# Shaping a minibinder against an aminoglycoside phosphotransferase

The target is an aminoglycoside phosphotransferase from Mycolicibacterium peregrinum, or possibly one domain of it: MTALSLQDFVRWGVARAEAPDFVIQQALAVTDVLQVSTYARGSQRLVLVDHDRRYAYKLACTERGEQTSEVEASGAIAAPVAPAQWIEIAGVRVLQMEYVDHVVEDDRLREIDLARYPWVPLVDCVQIGWAADGSLVCFDAGQFGEHNREIFYQRLQIGAGGR

The starting design is an 81-residue minibinder: MTITATERQDGNKFIIDATVEEGDEIVDIRLEVYYDKNLENYVVDLFEVDPNEGPTLEASISFKTYKVAKDFAQEFIRNYR

Structure prediction before any mutation:
């Protein structure tokens, strides 16, 4: 491939990210070492996904984002979290998390047995997915808690009590 | 190196189809800009288009505003060289 490289596209996107300059520089350093195919900017973190879609690499844009990554790394949450650990890439400390099959469609979400997975309605924006080992996991621990339950039931038009 | 690009709107997506010629090599690429309700962001998808296999998603990035996402896609094609 002698034309445009994948890294040029992603790197251009990262350089134009709406994030603090130090986070942009960290993300650029990571993209110079890893083959990154995806960049996404959430409210608290910048997320890079490697070309093979095996891992997501999360860089905090805010203190709250860093706290969320610490929860994900430690598992200090009442839900299974996608396997995650702190690593260093190009001198940058990043949270590496297994990339999961995100359950997006409402019909797929309705099929989840909430008796088996009672933690699912507690996940902000229903950020859940199937890990490689077949387990259902949370991949974003931000804003986890009971306040999401009503939003979840209203989204899926399910009565109180999770049916 | 020569880049030929066309822009169009296909429903809710802004699309740039481009052919990149460098020496004997020809690469067809596509950029799609659209709003993703689940991400609550505007996404720019980059595809490499194979004449037989069709488009393959190569990269995906997102921005908060449509103008930034569309400008990015247009600037990328103009500066692909």
């Amino acid at each position: 491939m002698t034309a445009l490289s994948l890294q040029d596209f992603v790197r251009w996107g990262v350089a134009r990210a709406e994030a603090p300059d130090f986070v942009i520089q960290q993300a650029l350093a990571v993209t110079d070492v890893l083959q990154v195919s995806t960049y996404a900017r959430g409210s608290q973190r910048l997320v890079l996904v490697d070309h093979d879609r095996r891992y997501a690499y999360k860089l905090a844009c805010t203190e709250r984002g860093e706290q969320t990554s610490e929860v994900e790394a430690s598992g200090a949450i009442a839900a299974p979290v996608a396997p995650a650990q702190w690593i260093e890439i190009a001198g940058v400390r990043v949270l590496q998390m297994e990339y999961v099959d995100h359950v997006v469609e409402d019909d797929r979400l309705r099929e989840i047995d909430l008796a088996r997975y009672p933690w699912v309605p507690l996940v902000d924006c229903v950020q859940i997915g199937w890990a490689a080992d077949g387990s259902l996991v949370c991949f974003d621990a931000g804003q986890f808690g009971e306040h999401n339950r009503e939003i979840f039931y209203q989204r899926l038009q399910i009565g109180a009590g999770g049916r | 190196m020569t880049i030929t690009a066309t822009e169009r709107q296909d429903g809710n997506k802004f699309i740039i189809d481009a052919t990149v010629e460098e020496g004997d090599e020809i690469v067809d690429i596509r950029l799609e800009v659209y709003y993703d309700k689940n991400l609550e962001n505007y996404v720019v998808d980059l595809f490499e288009v194979d004449p037989n296999e069709g488009p393959t998603l190569e990269a995906s990035i997102s921005f908060k505003t449509y103008k930034v996402a569309k400008d990015f896609a247009q600037e990328f094609i103009r500066n692909y060289r």

The site centres on a target helix bearing F9, W12, G13 and R16, and a neighbouring target strand running from S37 to R41. The binder's fifth strand pairs with that strand through backbone hydrogen bonds, while side chains from its sheet and helix gather around target F9.

All structures and outcomes here are computed rather than measured, with each mutation's effect inferred from how a predicted interface is rated. Each mutant is made from and compared with the reference, the best design so far, which is initially the starting design.

## The rim near the target's N-terminus and R41

Binder E25, on the third strand, only grazes target T2. Would E25Q give a better predicted binder than the reference? No, an equivalent one, so the reference stays. Q25 makes no lasting contact with the target, which suggests that the charge here matters little.

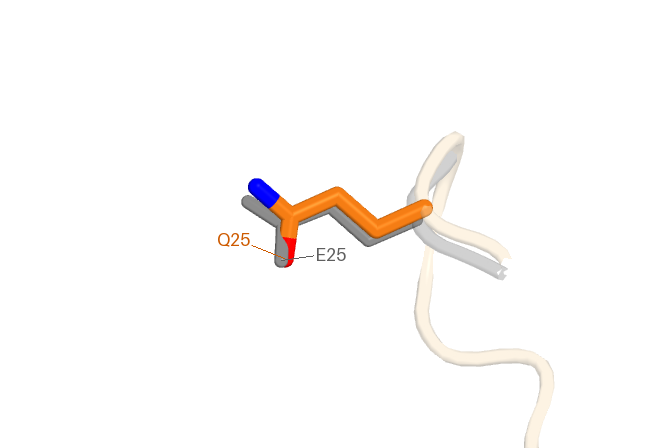
E25Q is shown with the old binder laid onto the new pose, the old side chain gray and the new one orange; target residues, blue in other close-ups, are too distant to draw. Dashes in these pictures mark polar contacts in a single prediction; only those that persist from model to model count as bonds in the text.

Binder N41, on the fourth strand, hydrogen-bonds to the backbone of target R41, while loop residue K64 rests against target E18, near R41's like charge. Is the binder predicted to be worse after E25Q+N41Q+K64R? No, its modelled binding is about the same, and the mutations are dropped. Q41 keeps the hydrogen bond and R64 forms a salt bridge with target E18. R64 still lies near target R41, so repulsion may limit any benefit.

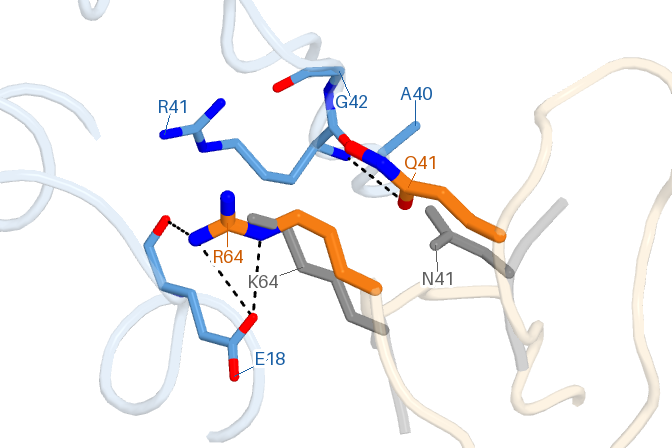
K64R and N41Q are shown with target E18, A40, R41 and G42.

## The sheet over target F9, and its edges

Binder V44, on the fourth strand, touches target F9, and A59, on the fifth, touches target F9 and S37. In the binder's helix, E75 forms a salt bridge with target R16. Is V44E+A59V+E75R expected to increase affinity? No; a large decrease is expected. The binder cannot be placed reliably, so there are no new contacts to read. Burying a charge beside an aromatic ring, crowding position 59 and facing arginine with arginine are all plausible causes.

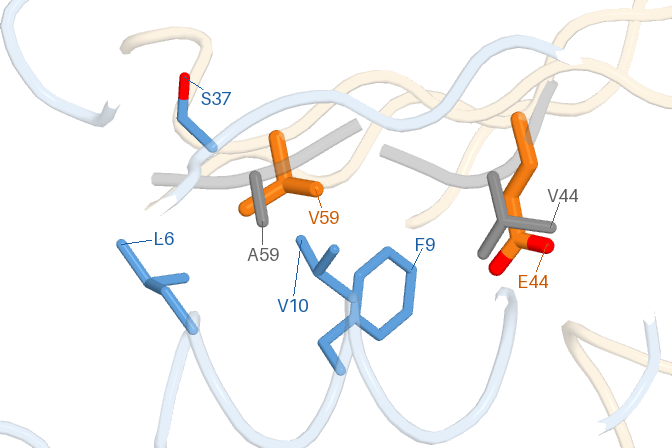
A59V and V44E are shown with target L6, F9, V10 and S37.

On the same binder strand as A59, L57 brushes target R53 and F63 lies against target R16. Would L57A+A59N+F63L make a better binder in the prediction? No, a far worse one. A57 loses touch with the target, L63 hardly reaches R16, and N59 presses against target F9 and V10. A polar amide in an oily spot and the loss of an aromatic ring may both contribute.

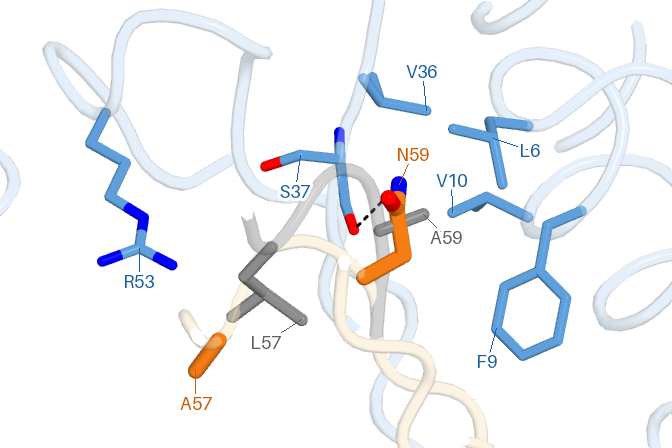
A59N and L57A are shown with target L6, F9, V10, V36, S37 and R53.

Binder V27, on the third strand, just reaches target M1, and A59 offers a single methyl group to target F9 and S37. Does V27I+A59L leave the binder worse than the reference? Yes, it is predicted to bind worse. I27 grazes target T2, while L59 adds contacts with target L6 and V10. More contact need not mean a better fit: leucine may wedge the paired strands out of position, although its effect is not isolated here.

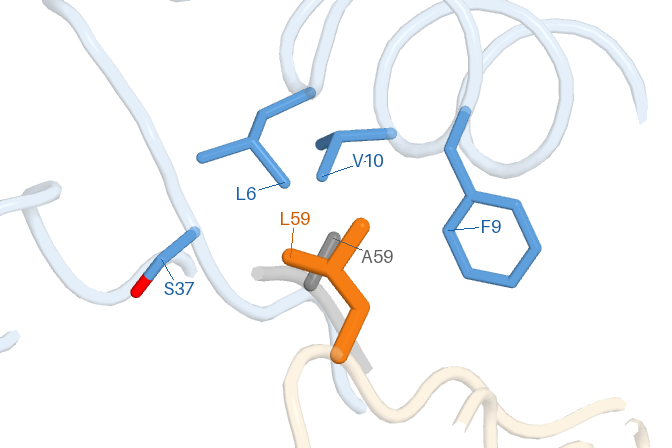
A59L is shown with target L6, F9, V10 and S37.

Binder E48, on the fourth strand, leans on target M1. Should we expect E48D to raise affinity? No; no real change is expected, and the starting design remains the reference. The shorter aspartate gives up the contact. Chain ends are often mobile, so touching this one is probably worth little.

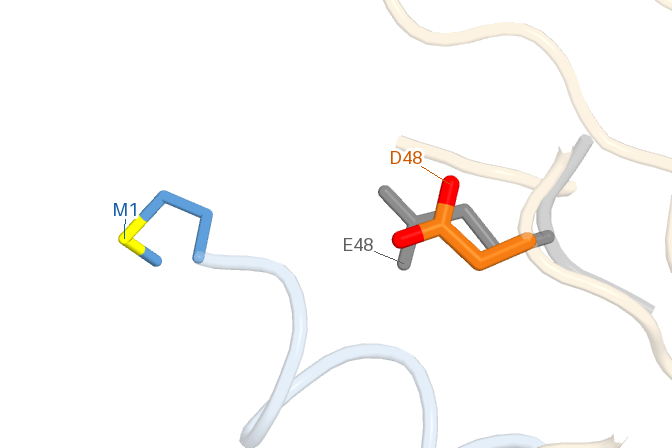
E48D is shown with target M1.

Binder L31, on the third strand, joins V44 against target F9, while F63 covers target R16. Would L31R+V44M+F63E yield a better predicted binder? No, a much worse one, with no dependable bound arrangement. Glutamate near target R16 might look attractive, but the mutant puts two charges into a largely hydrophobic face and lengthens residue 44, any of which could spoil the fit.

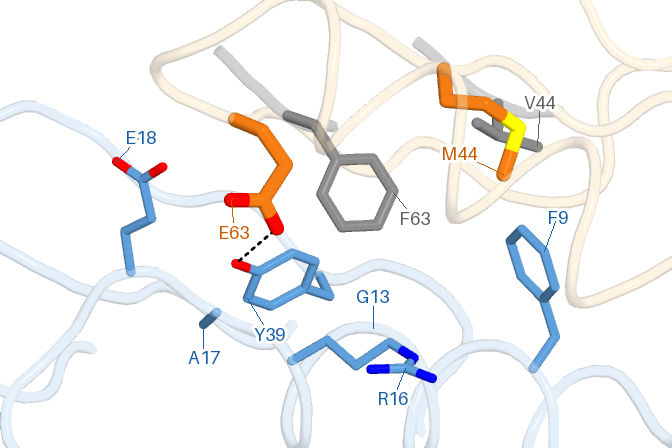
F63E and V44M are shown with target F9, G13, R16, A17, E18 and Y39.

At the binder's edges, second-strand V20 skims target A3, and loop residue N38 skims target V104 and R155. Helix residue Y80 rests on target A3 and L4 and hydrogen-bonds to the L4 backbone. Is predicted binding worse after V20Q+N38Y+Y80E? No, it is about the same, and the reference is unchanged. Q20 stays peripheral, Y38 settles against target V104 and R155, and E80 only brushes target W12. A gain may offset a loss, or these contacts may all be minor.

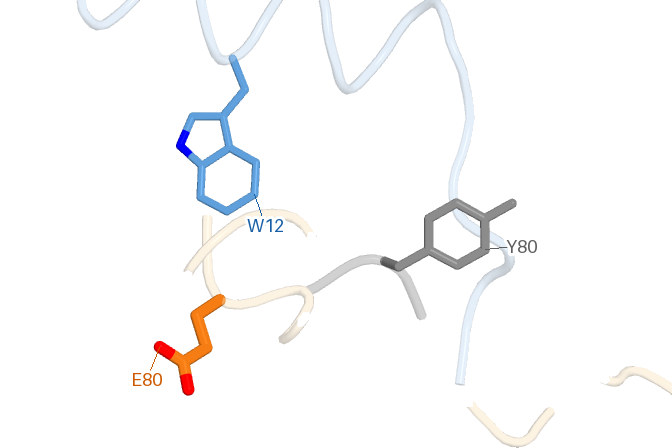
Y80E is shown with target W12, the old binder laid onto the new pose.

Binder I61, on the fifth strand, touches target F9 and Y39, and L31 also meets F9. Is L31M+I61Q expected to strengthen binding? No; a steep drop is expected, and the complex is no longer modelled with confidence. Methionine remains hydrophobic, so the likelier cause is glutamine, whose amide may be buried without hydrogen-bond partners.

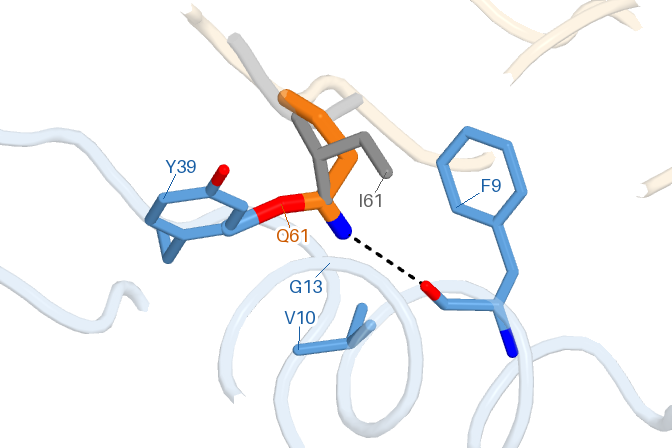
I61Q is shown with target F9, V10, G13 and Y39.

Valine differs by one carbon from the binder's I61, which sits against target F9 and Y39. Would I61V give a better predicted binder? Yes, a better one, and it becomes the reference. V61 keeps both contacts, and both it and binder F63 now reach target G13, although A59 loses target S37. Glycine has no side chain, so a smaller hydrophobic residue opposite it probably lets the sheet settle closer to the target helix.

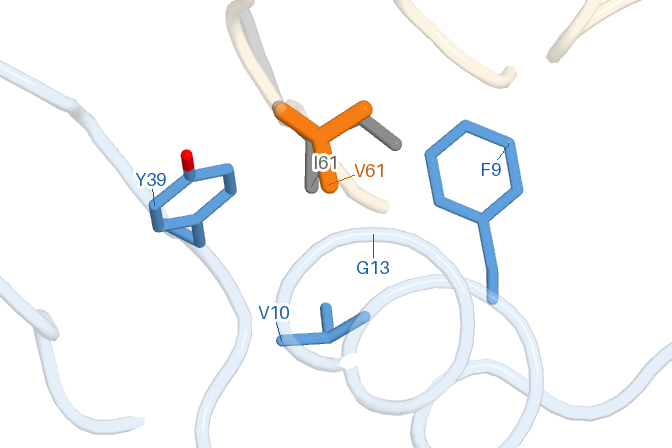
I61V is shown with target F9, V10, G13 and Y39.

## The end of the binder's helix

In this reference, binder Y80 still lies against target A3 and L4. Is the binder worse after Y80I? No, it is predicted to bind about the same, and tyrosine stays. I80 makes no persistent target contact, while binder E75 picks up target W12. Together with the earlier Y80E mutant, this suggests that the tyrosine is dispensable.

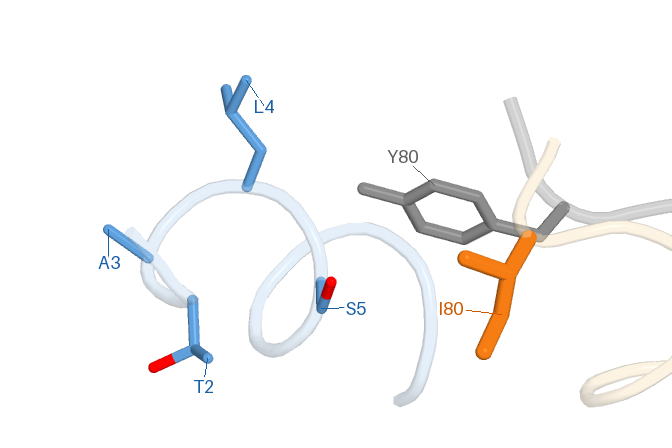
Y80I is shown with target T2, A3, L4 and S5.

## The fourth and fifth strands and the nearby loop

Binder N41 hydrogen-bonds to the target R41 backbone, and V44 sits against target F9. Is N41E+V44F expected to increase affinity? No; a large decrease is expected, with no trustworthy placement of the binder. Phenylalanine may be too bulky beside target F9. Glutamate could attract the arginine, but it cannot donate a hydrogen bond as asparagine can, and the two mutations' effects cannot be separated.

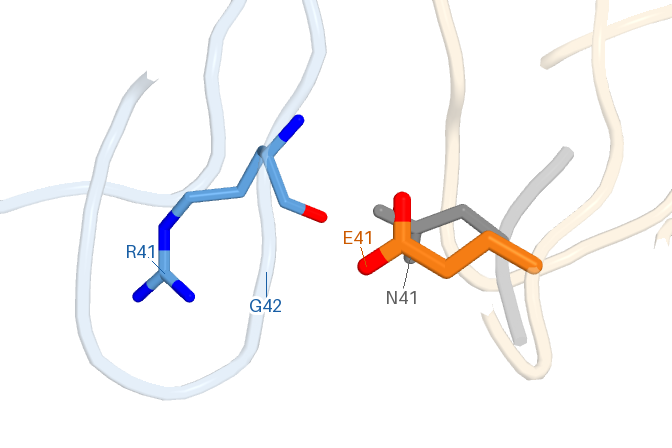
N41E is shown with target R41 and G42.

Binder L46, on the fourth strand, contacts target F9, L57 grazes target R53, and V61 meets target F9, G13 and Y39. Would L46D+L57N+V61T improve on the reference? No, it is predicted to bind far worse. D46 and T61 keep the same neighbours and N57 reaches target L6, while binder L31 loses F9. The likely trouble is chemical: a carboxylate and a hydroxyl must shed water to sit against the ring and get little in return.

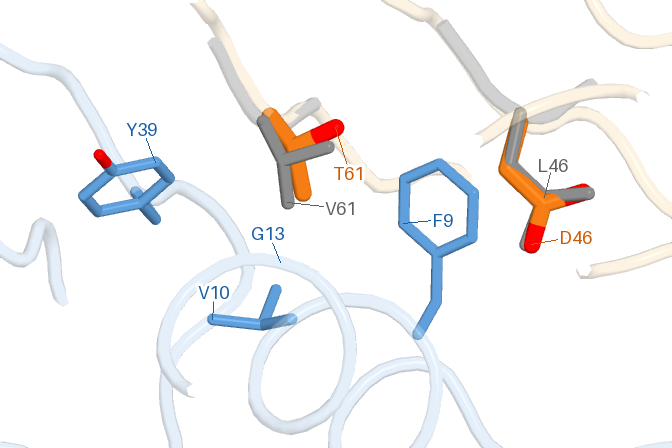
V61T and L46D are shown with target F9, V10, G13 and Y39.

Binder loop residue L39 has no regular partner on the target, N41 bonds to the target R41 backbone, and L57 just reaches target R53. Is the binder worse after L39F+N41Y+L57K? No, it is predicted to bind better, and all three mutations enter the reference. F39 nestles against target H102, Q127 and F139, and neighbouring N38 gains a hydrogen bond to target R155. Y41 trades the backbone bond for contact with target A40, while K57 still only grazes R53. The new aromatic patch is a plausible source of the gain, though no mutant tests it alone.

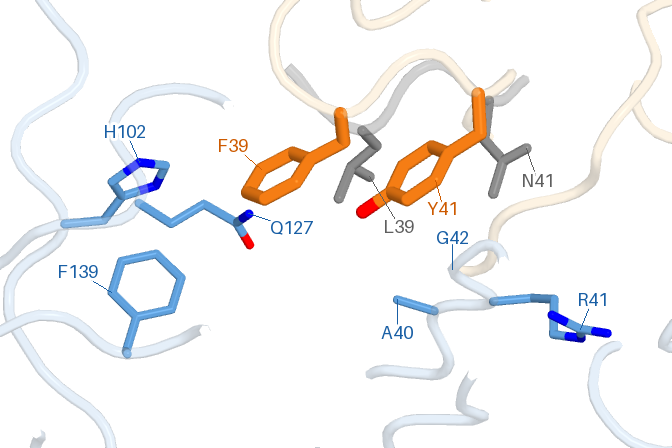
L39F and N41Y are shown with target A40, R41, G42, H102, Q127 and F139.

## Around target L4, F9 and W12

Binder L46 touches target F9, and helix residue N79 touches target W12. Should L46I+N79F be expected to raise affinity? Yes, an increase is expected, and this mutant becomes the reference. I46 contacts target L4 as well as F9, and F79 lies against target W12, although binder L31 loses F9 and Y41 loses A40. Isoleucine suits a strand, and phenylalanine offers tryptophan a broad nonpolar face, so either or both may help.

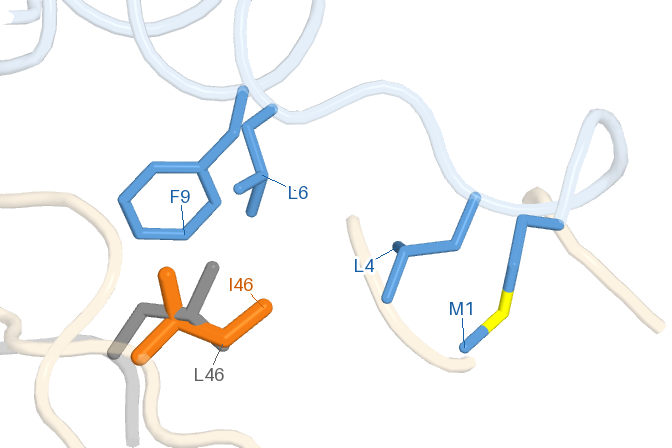
L46I is shown with target M1, L4, L6 and F9.

Binder E25 now brushes target M1, fourth-strand E40 has no lasting target contact, and V61 fits against target F9, G13 and Y39. Would E25Q+E40Y+V61I give a better predicted binder? No, a far worse one. Q25 and Y40 merely skim target T2 and C125, respectively. I61 touches target V10 in place of G13, and binder I46 loses target L4. This agrees with the earlier preference for valine, though E40Y may share the blame.

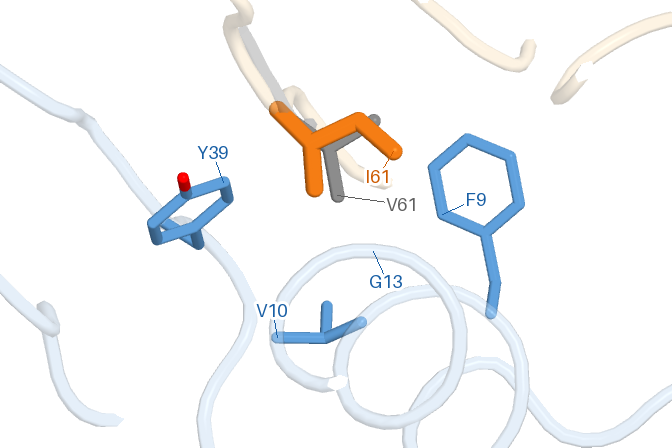
V61I is shown with target F9, V10, G13 and Y39.

Binder helix residue F72 spans target F9, W12, G13 and R16, fifth-strand E58 touches target L6, and E40 has no consistent partner. Is the binder worse after E40W+E58Y+F72I? Yes, it is predicted to bind far worse. W40 grazes target C125, Y58 meets target R53, and I72 retains only target R16. Losing the ring probably leaves a gap over the target helix, although the other mutations may add to the damage.

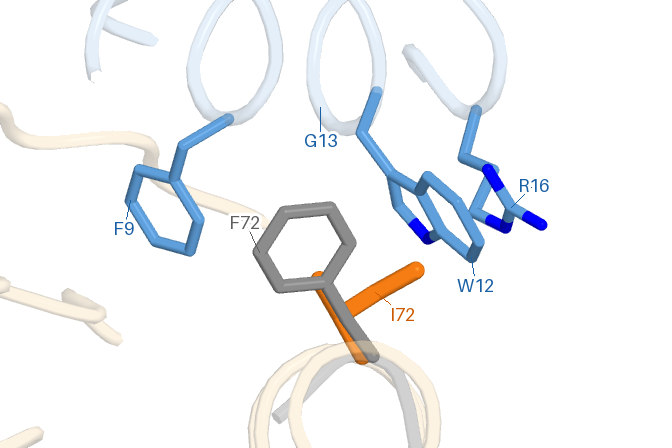
F72I is shown with target F9, W12, G13 and R16.

## The whole interface

The best design carries L39F+N41Y+L46I+L57K+I61V+N79F. Its interface is confidently modelled, and it is predicted to bind far better than the starting design.

Its sequence is: MTITATERQDGNKFIIDATVEEGDEIVDIRLEVYYDKNFEYYVVDIFEVDPNEGPTKEASVSFKTYKVAKDFAQEFIRFYR

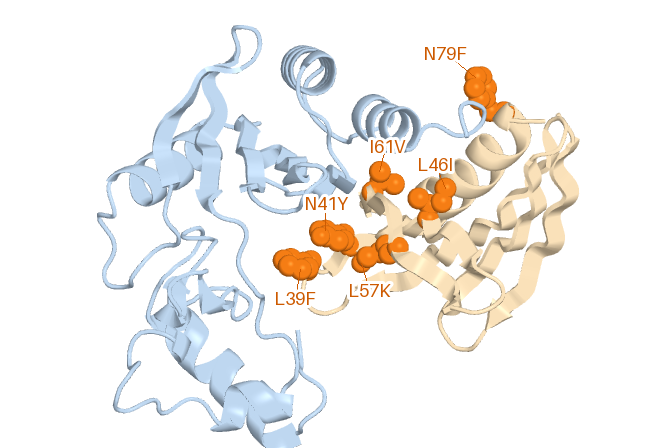
The final complex is shown with the target pale blue, the binder pale orange and the side chains that differ from the start as orange spheres.

The predictions favor a binder that pairs the backbone of S60 and S62 with target S37 and Y39 and surrounds target F9 with compact hydrophobic side chains: V44, I46, A59 and V61. Only valine at 61 is supported by a single mutation; the rest is inferred from combinations and contacts.

Around that core, the favored binder places aromatic F63, F72, F76 and F79 along the target helix, keeps acidic E75 opposite target R16, and extends F39 toward target H102, Q127 and F139. Binder positions 25, 48 and 80 appear tolerant, and an added salt bridge from position 64 brings no evident gain. The predictions argue against charged or polar side chains facing target F9, extra bulk at binder positions 44, 59 and 61, and removing the rings at 63 and 72.